# Mutating a minibinder against an ArnR1-like protein

The target is an ArnR1-like winged helix-turn-helix domain-containing protein.

Target sequence: MVSLPLDDIKSHILWKLHIRRIWGGKHTAIENVAKGVQNHLRGDYIEMAKKLIKHGFILSKPTSYGQQISLNPRKMEEIIKLVTEFANKTGKHLI

Starting minibinder sequence: SESIEELLKEIAKEGSAIPNHYPPFLDLLKEIAETEEDREEAKRILKDLLEKLKSGEMSEEEVKKEIIKLIQRLYEKAEARQ

A model of the two together, with the target as the first chain:
Amino acid sequence: MVSLPLDDIKSHILWKLHIRRIWGGKHTAIENVAKGVQNHLRGDYIEMAKKLIKHGFILSKPTSYGQQISLNPRKMEEIIKLVTEFANKTGKHLI
Amino acid sequence: SESIEELLKEIAKEGSAIPNHYPPFLDLLKEIAETEEDREEAKRILKDLLEKLKSGEMSEEEVKKEIIKLIQRLYEKAEARQ
Repeated sequence: MVSLPLDDIKSHILWKLHIRRIWGGKHTAIENVAKGVQNHLRGDYIEMAKKLIKHGFILSKPTSYGQQISLNPRKMEEIIKLVTEFANKTGKHLI
Repeated sequence: SESIEELLKEIAKEGSAIPNHYPPFLDLLKEIAETEEDREEAKRILKDLLEKLKSGEMSEEEVKKEIIKLIQRLYEKAEARQ
């Protein structure tokens, strides 16, 4: 079994939301943080998203369709730092 | 340059380390600058930052921090309108 470090999962989630420009009033279903993730890791991604909500990195809005999430603009400087470091480390784009 | 988009493109061109941040800043500013007053304020600030970046008065990192502060203030103003 191969697992990712928790810090990599955190930054990967933030990067996924950032490249889709999901900040503030724009939102997406919480399940989308695990889109494209290996099946055995999907639970880890959902649990990390919940931790990011608890710690204020991600805003959560309950709806009739489930939990909707967005990046918290009040944490923008720290989020951009983490996402930039992640993109540089992994060769991913921020566009 | 007259538009927010043009000003951000010029800032990205002058900066060597942050060209990958430009499209998210543009989209965020377009989404959150709801009034003409806010858009004009954003333009004034971006013009000032571009001039300071060109002259060497501000570093690329300092300019990035000021753009983030601008976006944060606009989100706070939008939240207060609700």

All structures and binding changes here are computed predictions, not laboratory measurements.

## 1. E79H

Binder E79, in helix 4, forms a salt bridge with target R74. Does E79H improve predicted binding, or is it a liability?

Result: It greatly improves predicted binding and becomes the baseline. H79 only grazes target R74, but binder Y75 and E76 now pack against that arginine. This packing may be worth more than the lost salt bridge.

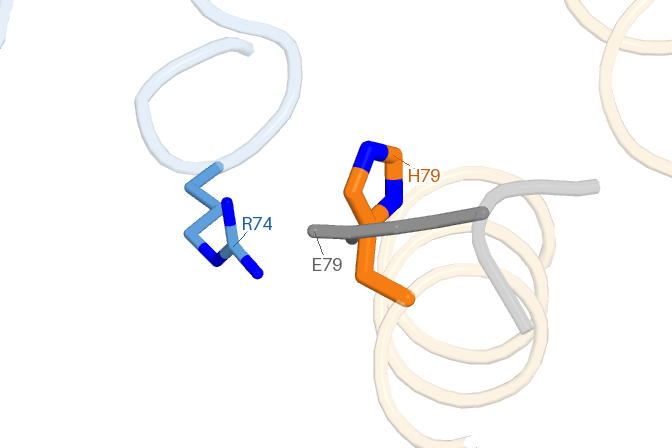
E79H beside target R74, with the old side chain gray, the new one orange and the target residue blue. Here and below, any dashes link polar atoms that lie close in one sampled model; the text counts only contacts that most of the models share.

## 2. Q72I

Binder Q72, in helix 4, hydrogen-bonds to the backbone of target R74. How is predicted binding affected by Q72I?

Result: Very negatively, so the baseline stays. The variant has no reliable modelled placement on the target. Isoleucine's side chain cannot hydrogen-bond, which suggests that this target loop needs a polar partner.

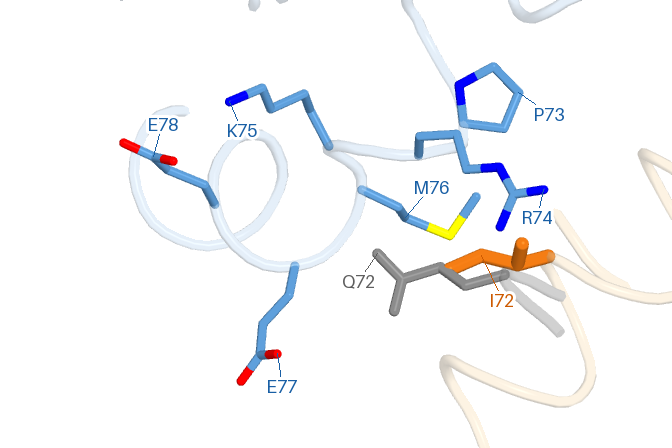
Q72I with target P73, R74, K75, M76, E77 and E78.

## 3. E10K

Binder E10, in helix 1, has no consistent target contact. Should I expect E10K to leave binding intact, or change it?

Result: Expect it to leave binding about intact, and the baseline keeps E10. K10 makes no lasting contact either, which probably explains why the charge reversal matters so little.

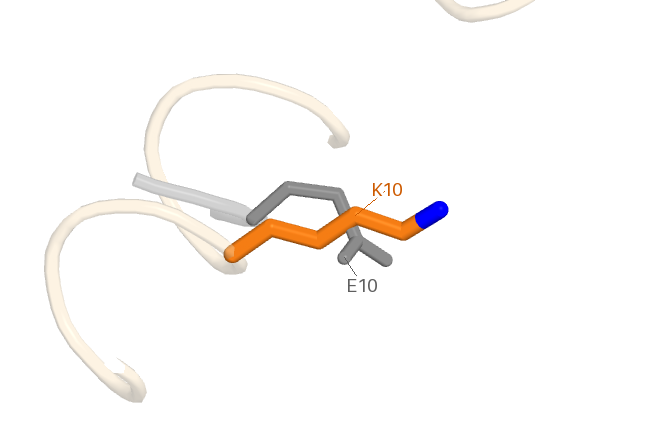
E10K, with no target residue close enough to draw.

## 4. K30E, E31R and K47R

Binder E31, in helix 2, hydrogen-bonds to the backbone of target G25, while binder K30 (helix 2) and K47 (helix 3) have no regular target partner. Do K30E, E31R and K47R improve predicted binding, or are they a liability?

Result: Neither; they are predicted to be roughly neutral and are not kept. R31 bonds to the backbone of target W23 instead, and the other two remain unengaged. Gains, such as binder F25 against target I80, may offset losses, such as binder L28 against target M76.

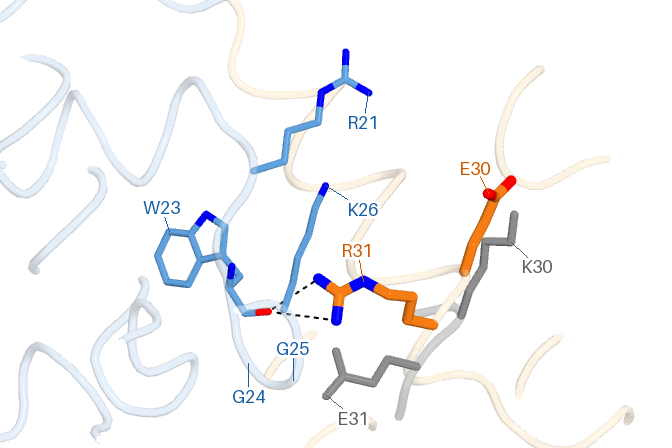
E31R and K30E with target R21, W23, G24, G25 and K26.

## 5. P24R, I71R and H79Q

Binder P24, in helix 2, rests against target H18, R21 and W23. In helix 4, I71 meets target M76 and H79 brushes target R74. How is predicted binding affected by P24R, I71R and H79Q?

Result: Very negatively, with no dependable bound arrangement, and the variant is dropped. Long, charged arginines probably fit poorly where nonpolar side chains sat, though no single mutation can be blamed.

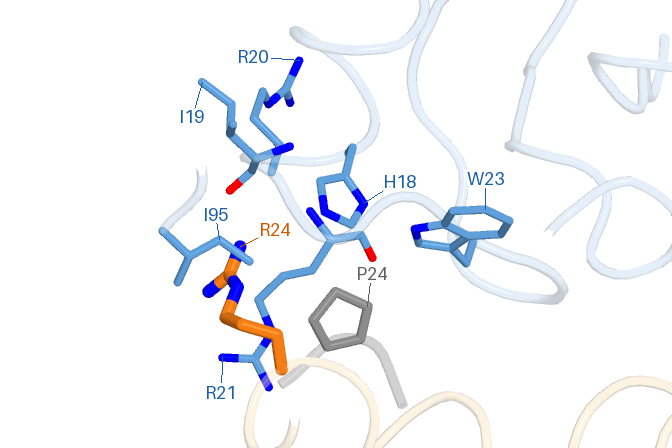
P24R laid onto the baseline's pose, near target H18, R21, W23 and I95.

## 6. F25Y, I68T and Y75F

Binder F25, in helix 2, contacts target M76. In helix 4, I68 lies against target M76, E77 and I80, and Y75 against target P73 and R74. Should I expect F25Y, I68T and Y75F to leave binding intact, or change it?

Result: Expect a large change for the worse, so the baseline stands. The binder's placement becomes uncertain. Adding hydroxyls beside nonpolar target M76 may be costly, as may removing one from binder Y75.

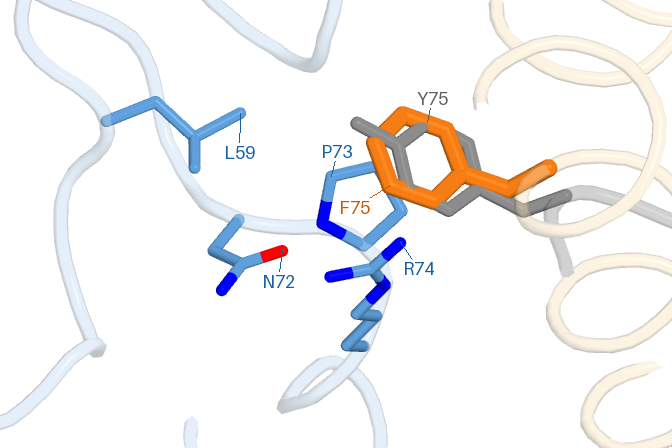
Y75F with target L59, N72, P73 and R74.

## 7. L28Y

Binder L28, in helix 2, nestles among target W23, P73 and M76. Does L28Y improve predicted binding, or is it a liability?

Result: It is a predicted liability and is not kept. Y28 retains those partners and adds target G24, but binder P24 loses target W23. The rigid, polar-tipped ring may suit this nonpolar patch less well than an aliphatic chain.

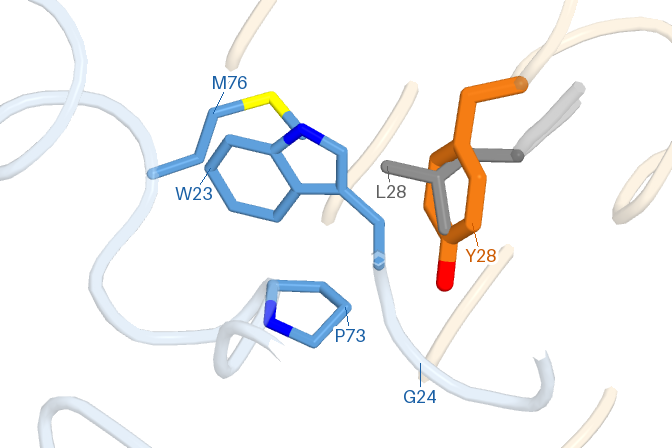
L28Y with target W23, G24, P73 and M76.

## 8. N20L, P24N and D27W

In binder helix 2, N20 skims target I95, P24 contacts target H18, R21 and W23, and D27 forms a salt bridge with target R21. How is predicted binding affected by N20L, P24N and D27W?

Result: Very negatively, and the baseline is unchanged. No convincing complex emerges. Trading the salt bridge for a bulky tryptophan is one plausible cause, and a polar group at binder position 24 is another.

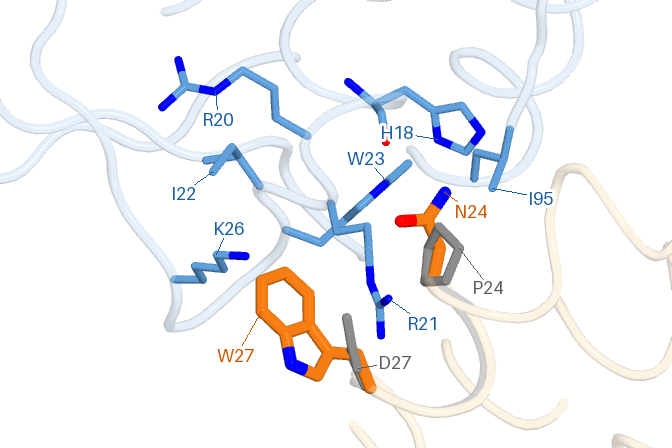
P24N and D27W laid onto the baseline's pose, near target H18, R21, W23 and K26.

## 9. P23N, D27N and Y75R

In binder helix 2, P23 leans on target R21 and D27 pairs with its charge. Binder Y75 covers target P73 and R74. Should I expect P23N, D27N and Y75R to leave binding intact, or change it?

Result: Expect much weaker binding; the variant cannot be placed reliably and is discarded. It removes a negative charge beside one target arginine and adds a positive charge beside another, and either could hurt.

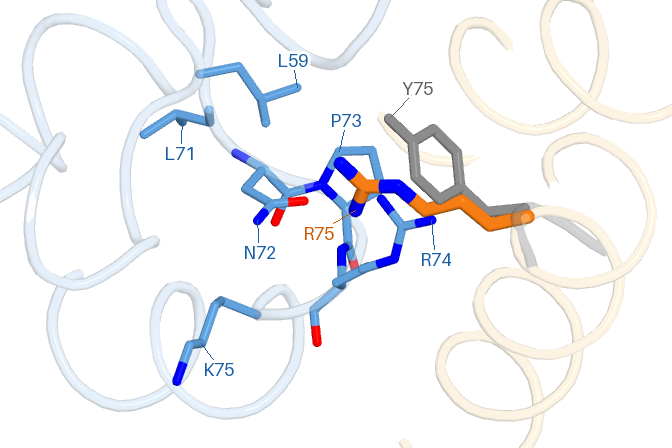
Y75R laid onto the baseline's pose, near target L59, N72, P73 and R74.

## 10. L28I, E31M and I68K

Binder L28 contacts target W23, P73 and M76, binder E31 bonds to the backbone of target G25, and binder I68 meets target M76, E77 and I80. Do L28I, E31M and I68K improve predicted binding, or are they a liability?

Result: They are a severe predicted liability and are left behind. Without a trustworthy structure the cause is unclear, but disturbed packing around target M76 and a lost hydrogen bond are both candidates.

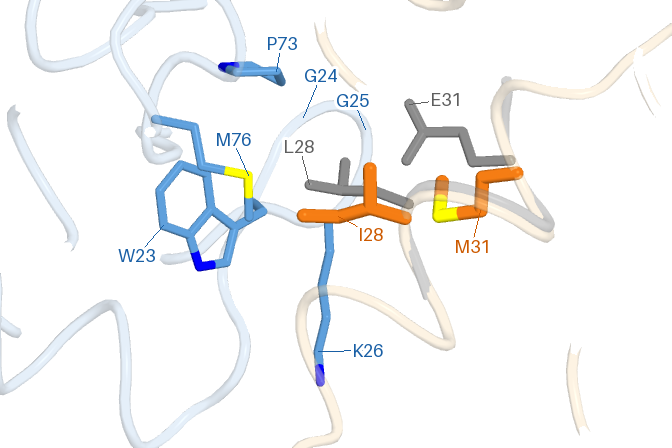
L28I and E31M laid onto the baseline's pose, near target W23, G25, P73 and M76.

## 11. L28M, E31R and I32F

Binder L28 again sits against target W23, P73 and M76, and binder E31 bonds to target G25's backbone. Its helix 2 neighbor I32 has no stable target contact. How is predicted binding affected by L28M, E31R and I32F?

Result: Positively, and all three enter the baseline. M28 keeps target W23 and M76, F32 reaches target P73, and R31 bonds to target W23's backbone while lying along target K26. The new ring contact may help, but this variant does not isolate it.

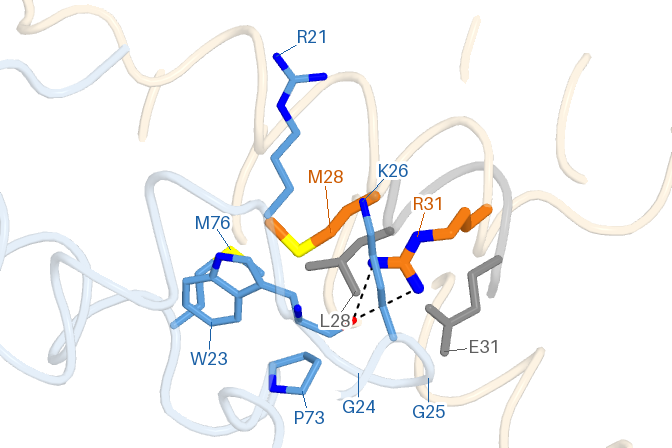
L28M and E31R near target W23, G25, K26, P73 and M76.

## 12. R31E, F32I and H79E

Binder R31 engages target W23 and K26, binder F32 rests on target P73, and binder H79 grazes target R74. Should I expect R31E, F32I and H79E to leave binding intact, or change it?

Result: Expect it to change greatly for the worse, so these reversions are not kept. E31 and E79 make only glancing contacts, I32 makes no lasting one, and binder H21 loses target H18 and I80. Undoing variant 1 probably contributes, and losing the ring may too.

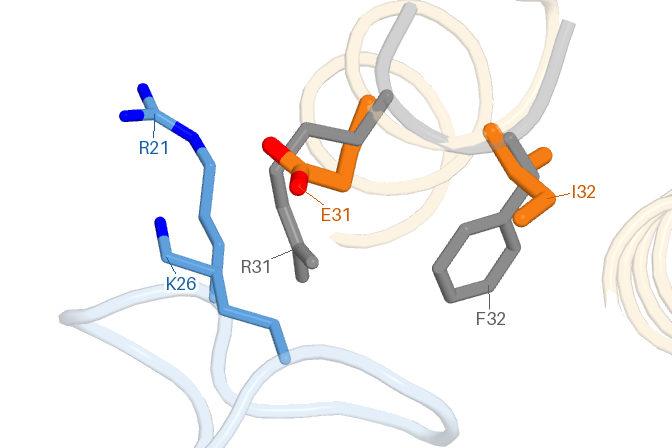
R31E and F32I near target R21 and K26, with the old binder laid onto the new pose.

## 13. F32V

The ring of binder F32 lies against target P73. Does F32V improve predicted binding, or is it a liability?

Result: It is a large predicted liability, and F32 stays. V32 has no consistent target contact, binder M28 shifts from target M76 to P73, and binder D27 and R31 lose their interactions with target K26. Valine seems too short to fill the ring's place.

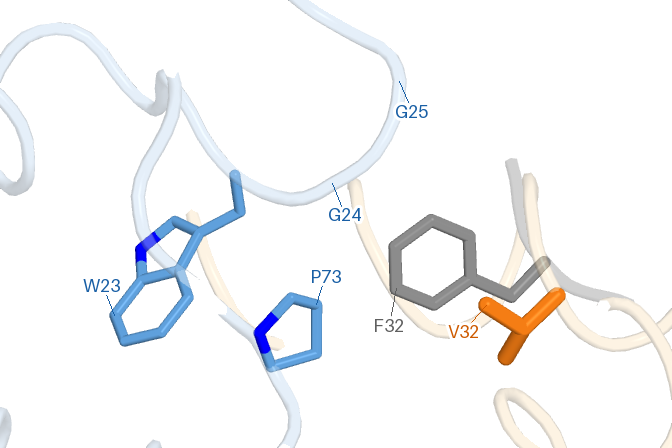
F32V with target W23, G24, G25 and P73.

## 14. P24A

Binder P24 now packs against target H18. How is predicted binding affected by P24A?

Result: Positively, and A24 joins the baseline. It lightly touches target H18, R21 and W23, and binder N20 replaces P19 against target L94. Binder F25 and D27 lose packing against target I80 and R21, respectively. The contacts do not clearly explain the gain; small, helix-friendly alanine may let helix 2 settle more comfortably.

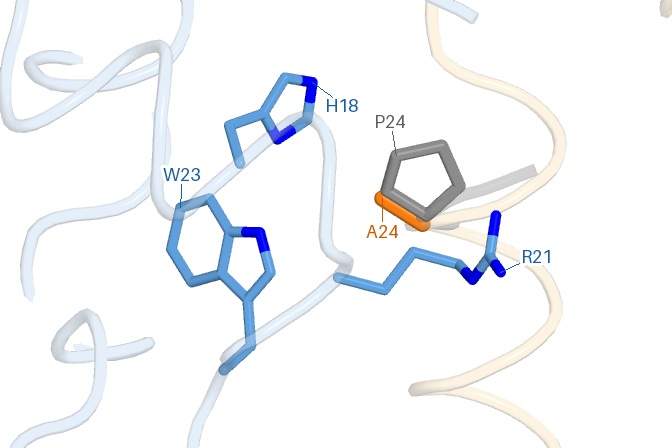
P24A with target H18, R21 and W23.

## 15. F32L

Binder F32 still rests on target P73. Should I expect F32L to leave binding intact, or change it?

Result: Expect a change for the worse, and the baseline keeps F32. Leucine fails to hold the contact, and binder M28 again moves from target M76 to P73. Together with F32V, this suggests that hydrophobicity alone is not enough, and that the ring's reach and flat face suit the target proline.

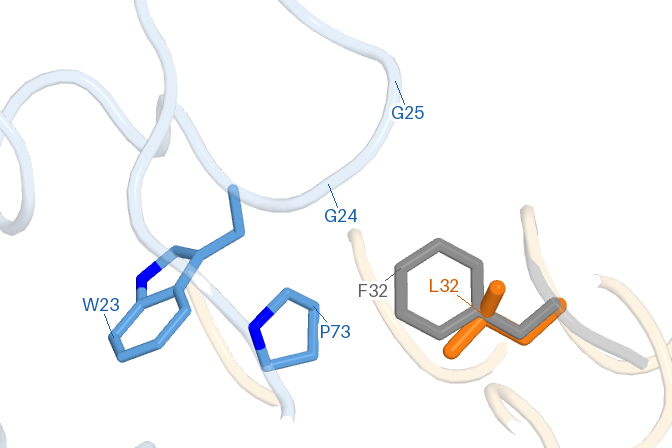
F32L with target W23, G24, G25 and P73.

## 16. E76D

Binder E76, in helix 4, both packs against target R74 and forms a salt bridge with it. Does E76D improve predicted binding, or is it a liability?

Result: Neither; the prediction is about the same, and E76 stays. The shorter aspartate loses the packing but keeps the salt bridge, so either acid appears adequate.

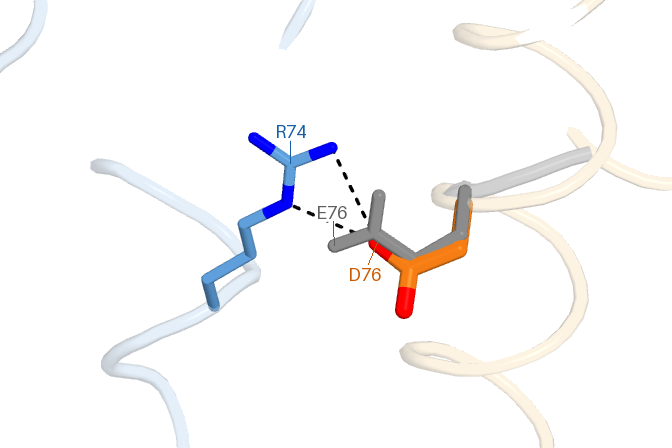
E76D beside target R74.

## 17. P19R, R31E and H79K

Binder P19, in helix 2, skims target I95, and binder H79 brushes target R74. Binder R31 bonds to target W23's backbone and presses against target K26, which is also positive. How is predicted binding affected by P19R, R31E and H79K?

Result: Positively, and this becomes the baseline. E31 bonds to target G25's backbone, R19 only grazes target I95, and K79 has no lasting contact. Binder D27 switches its salt bridge from target K26 to R21, while binder F25 gains target M76 and binder F32 gains target G24. Relief of charge repulsion may help, but R31E is not isolated, and R31 is tolerated in variants 4 and 11.

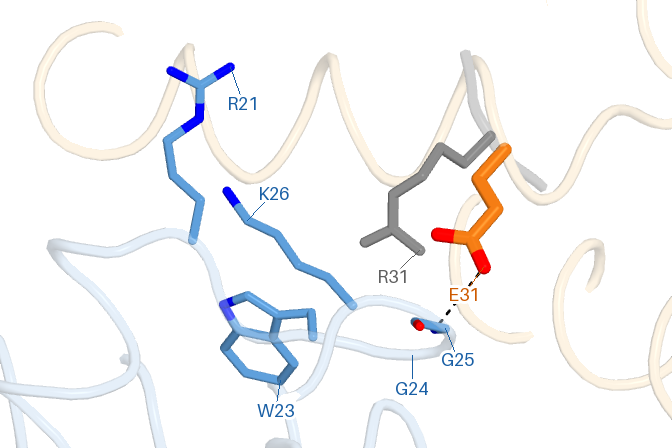
R31E with target R21, W23, G24, G25 and K26.

## 18. D27L, I68K and Y75W

Binder D27 forms a salt bridge with target R21, binder I68 contacts target M76 and E77, and binder Y75 covers target P73 and R74. Should I expect D27L, I68K and Y75W to leave binding intact, or change it?

Result: Expect a steep decline, with no credible bound structure, so the baseline holds. The lost salt bridge, a charge beside target M76 and a larger ring could each contribute.

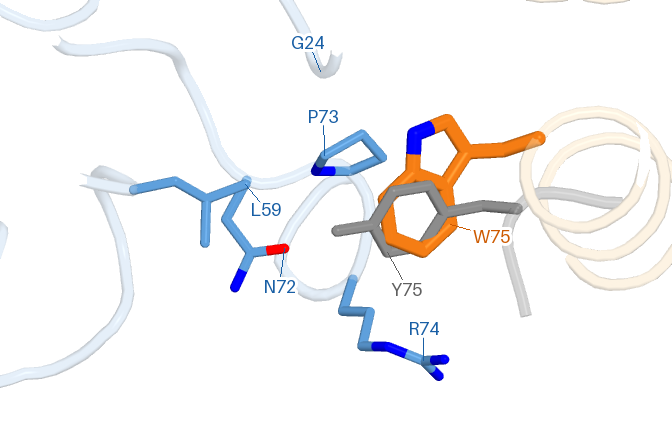
Y75W with target G24, L59, N72, P73 and R74.

## What this target wants from a binder

The best design is variant 17, predicted to bind far better than the start, with a confidently modelled interface. Its net mutations are P19R, P24A, L28M, I32F and E79K.

Final sequence: SESIEELLKEIAKEGSAIRNHYPAFLDMLKEFAETEEDREEAKRILKDLLEKLKSGEMSEEEVKKEIIKLIQRLYEKAKARQ

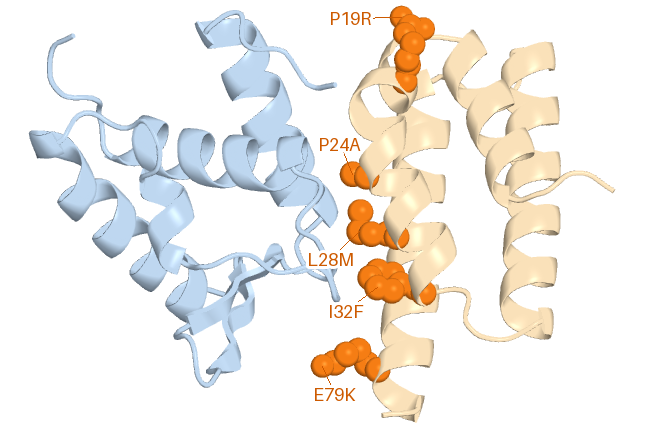
The final complex, with the target pale blue, the binder pale orange and side chains that differ from the start as orange spheres.

The predictions favor nonpolar packing from binder helices 2 and 4. Binder F25, M28, I68 and I71 surround target M76, with M28 also reaching target W23, while the rings of binder F32 and Y75 meet target P73. Single mutations support phenylalanine over valine or leucine at binder position 32, alanine over proline at 24, and leucine over tyrosine at 28.

Around this core, they favor polar partners for the target's loops: glutamine at binder position 72 for the backbone of target P73 and R74, an acid of either length at 76 for target R74, and probably an acid at 27 for target R21. Binder E31 bonds to target G25's backbone, though arginine is tolerated there. Binder H21 hydrogen-bonds to target H18 and T84, but no variant mutates it.

The predictions argue against isoleucine at binder position 72, and against glutamate at 79 despite its starting salt bridge. Polar or charged residues at 68 and 71, and replacements for D27 or Y75, also look risky, although that evidence comes only from combined mutations.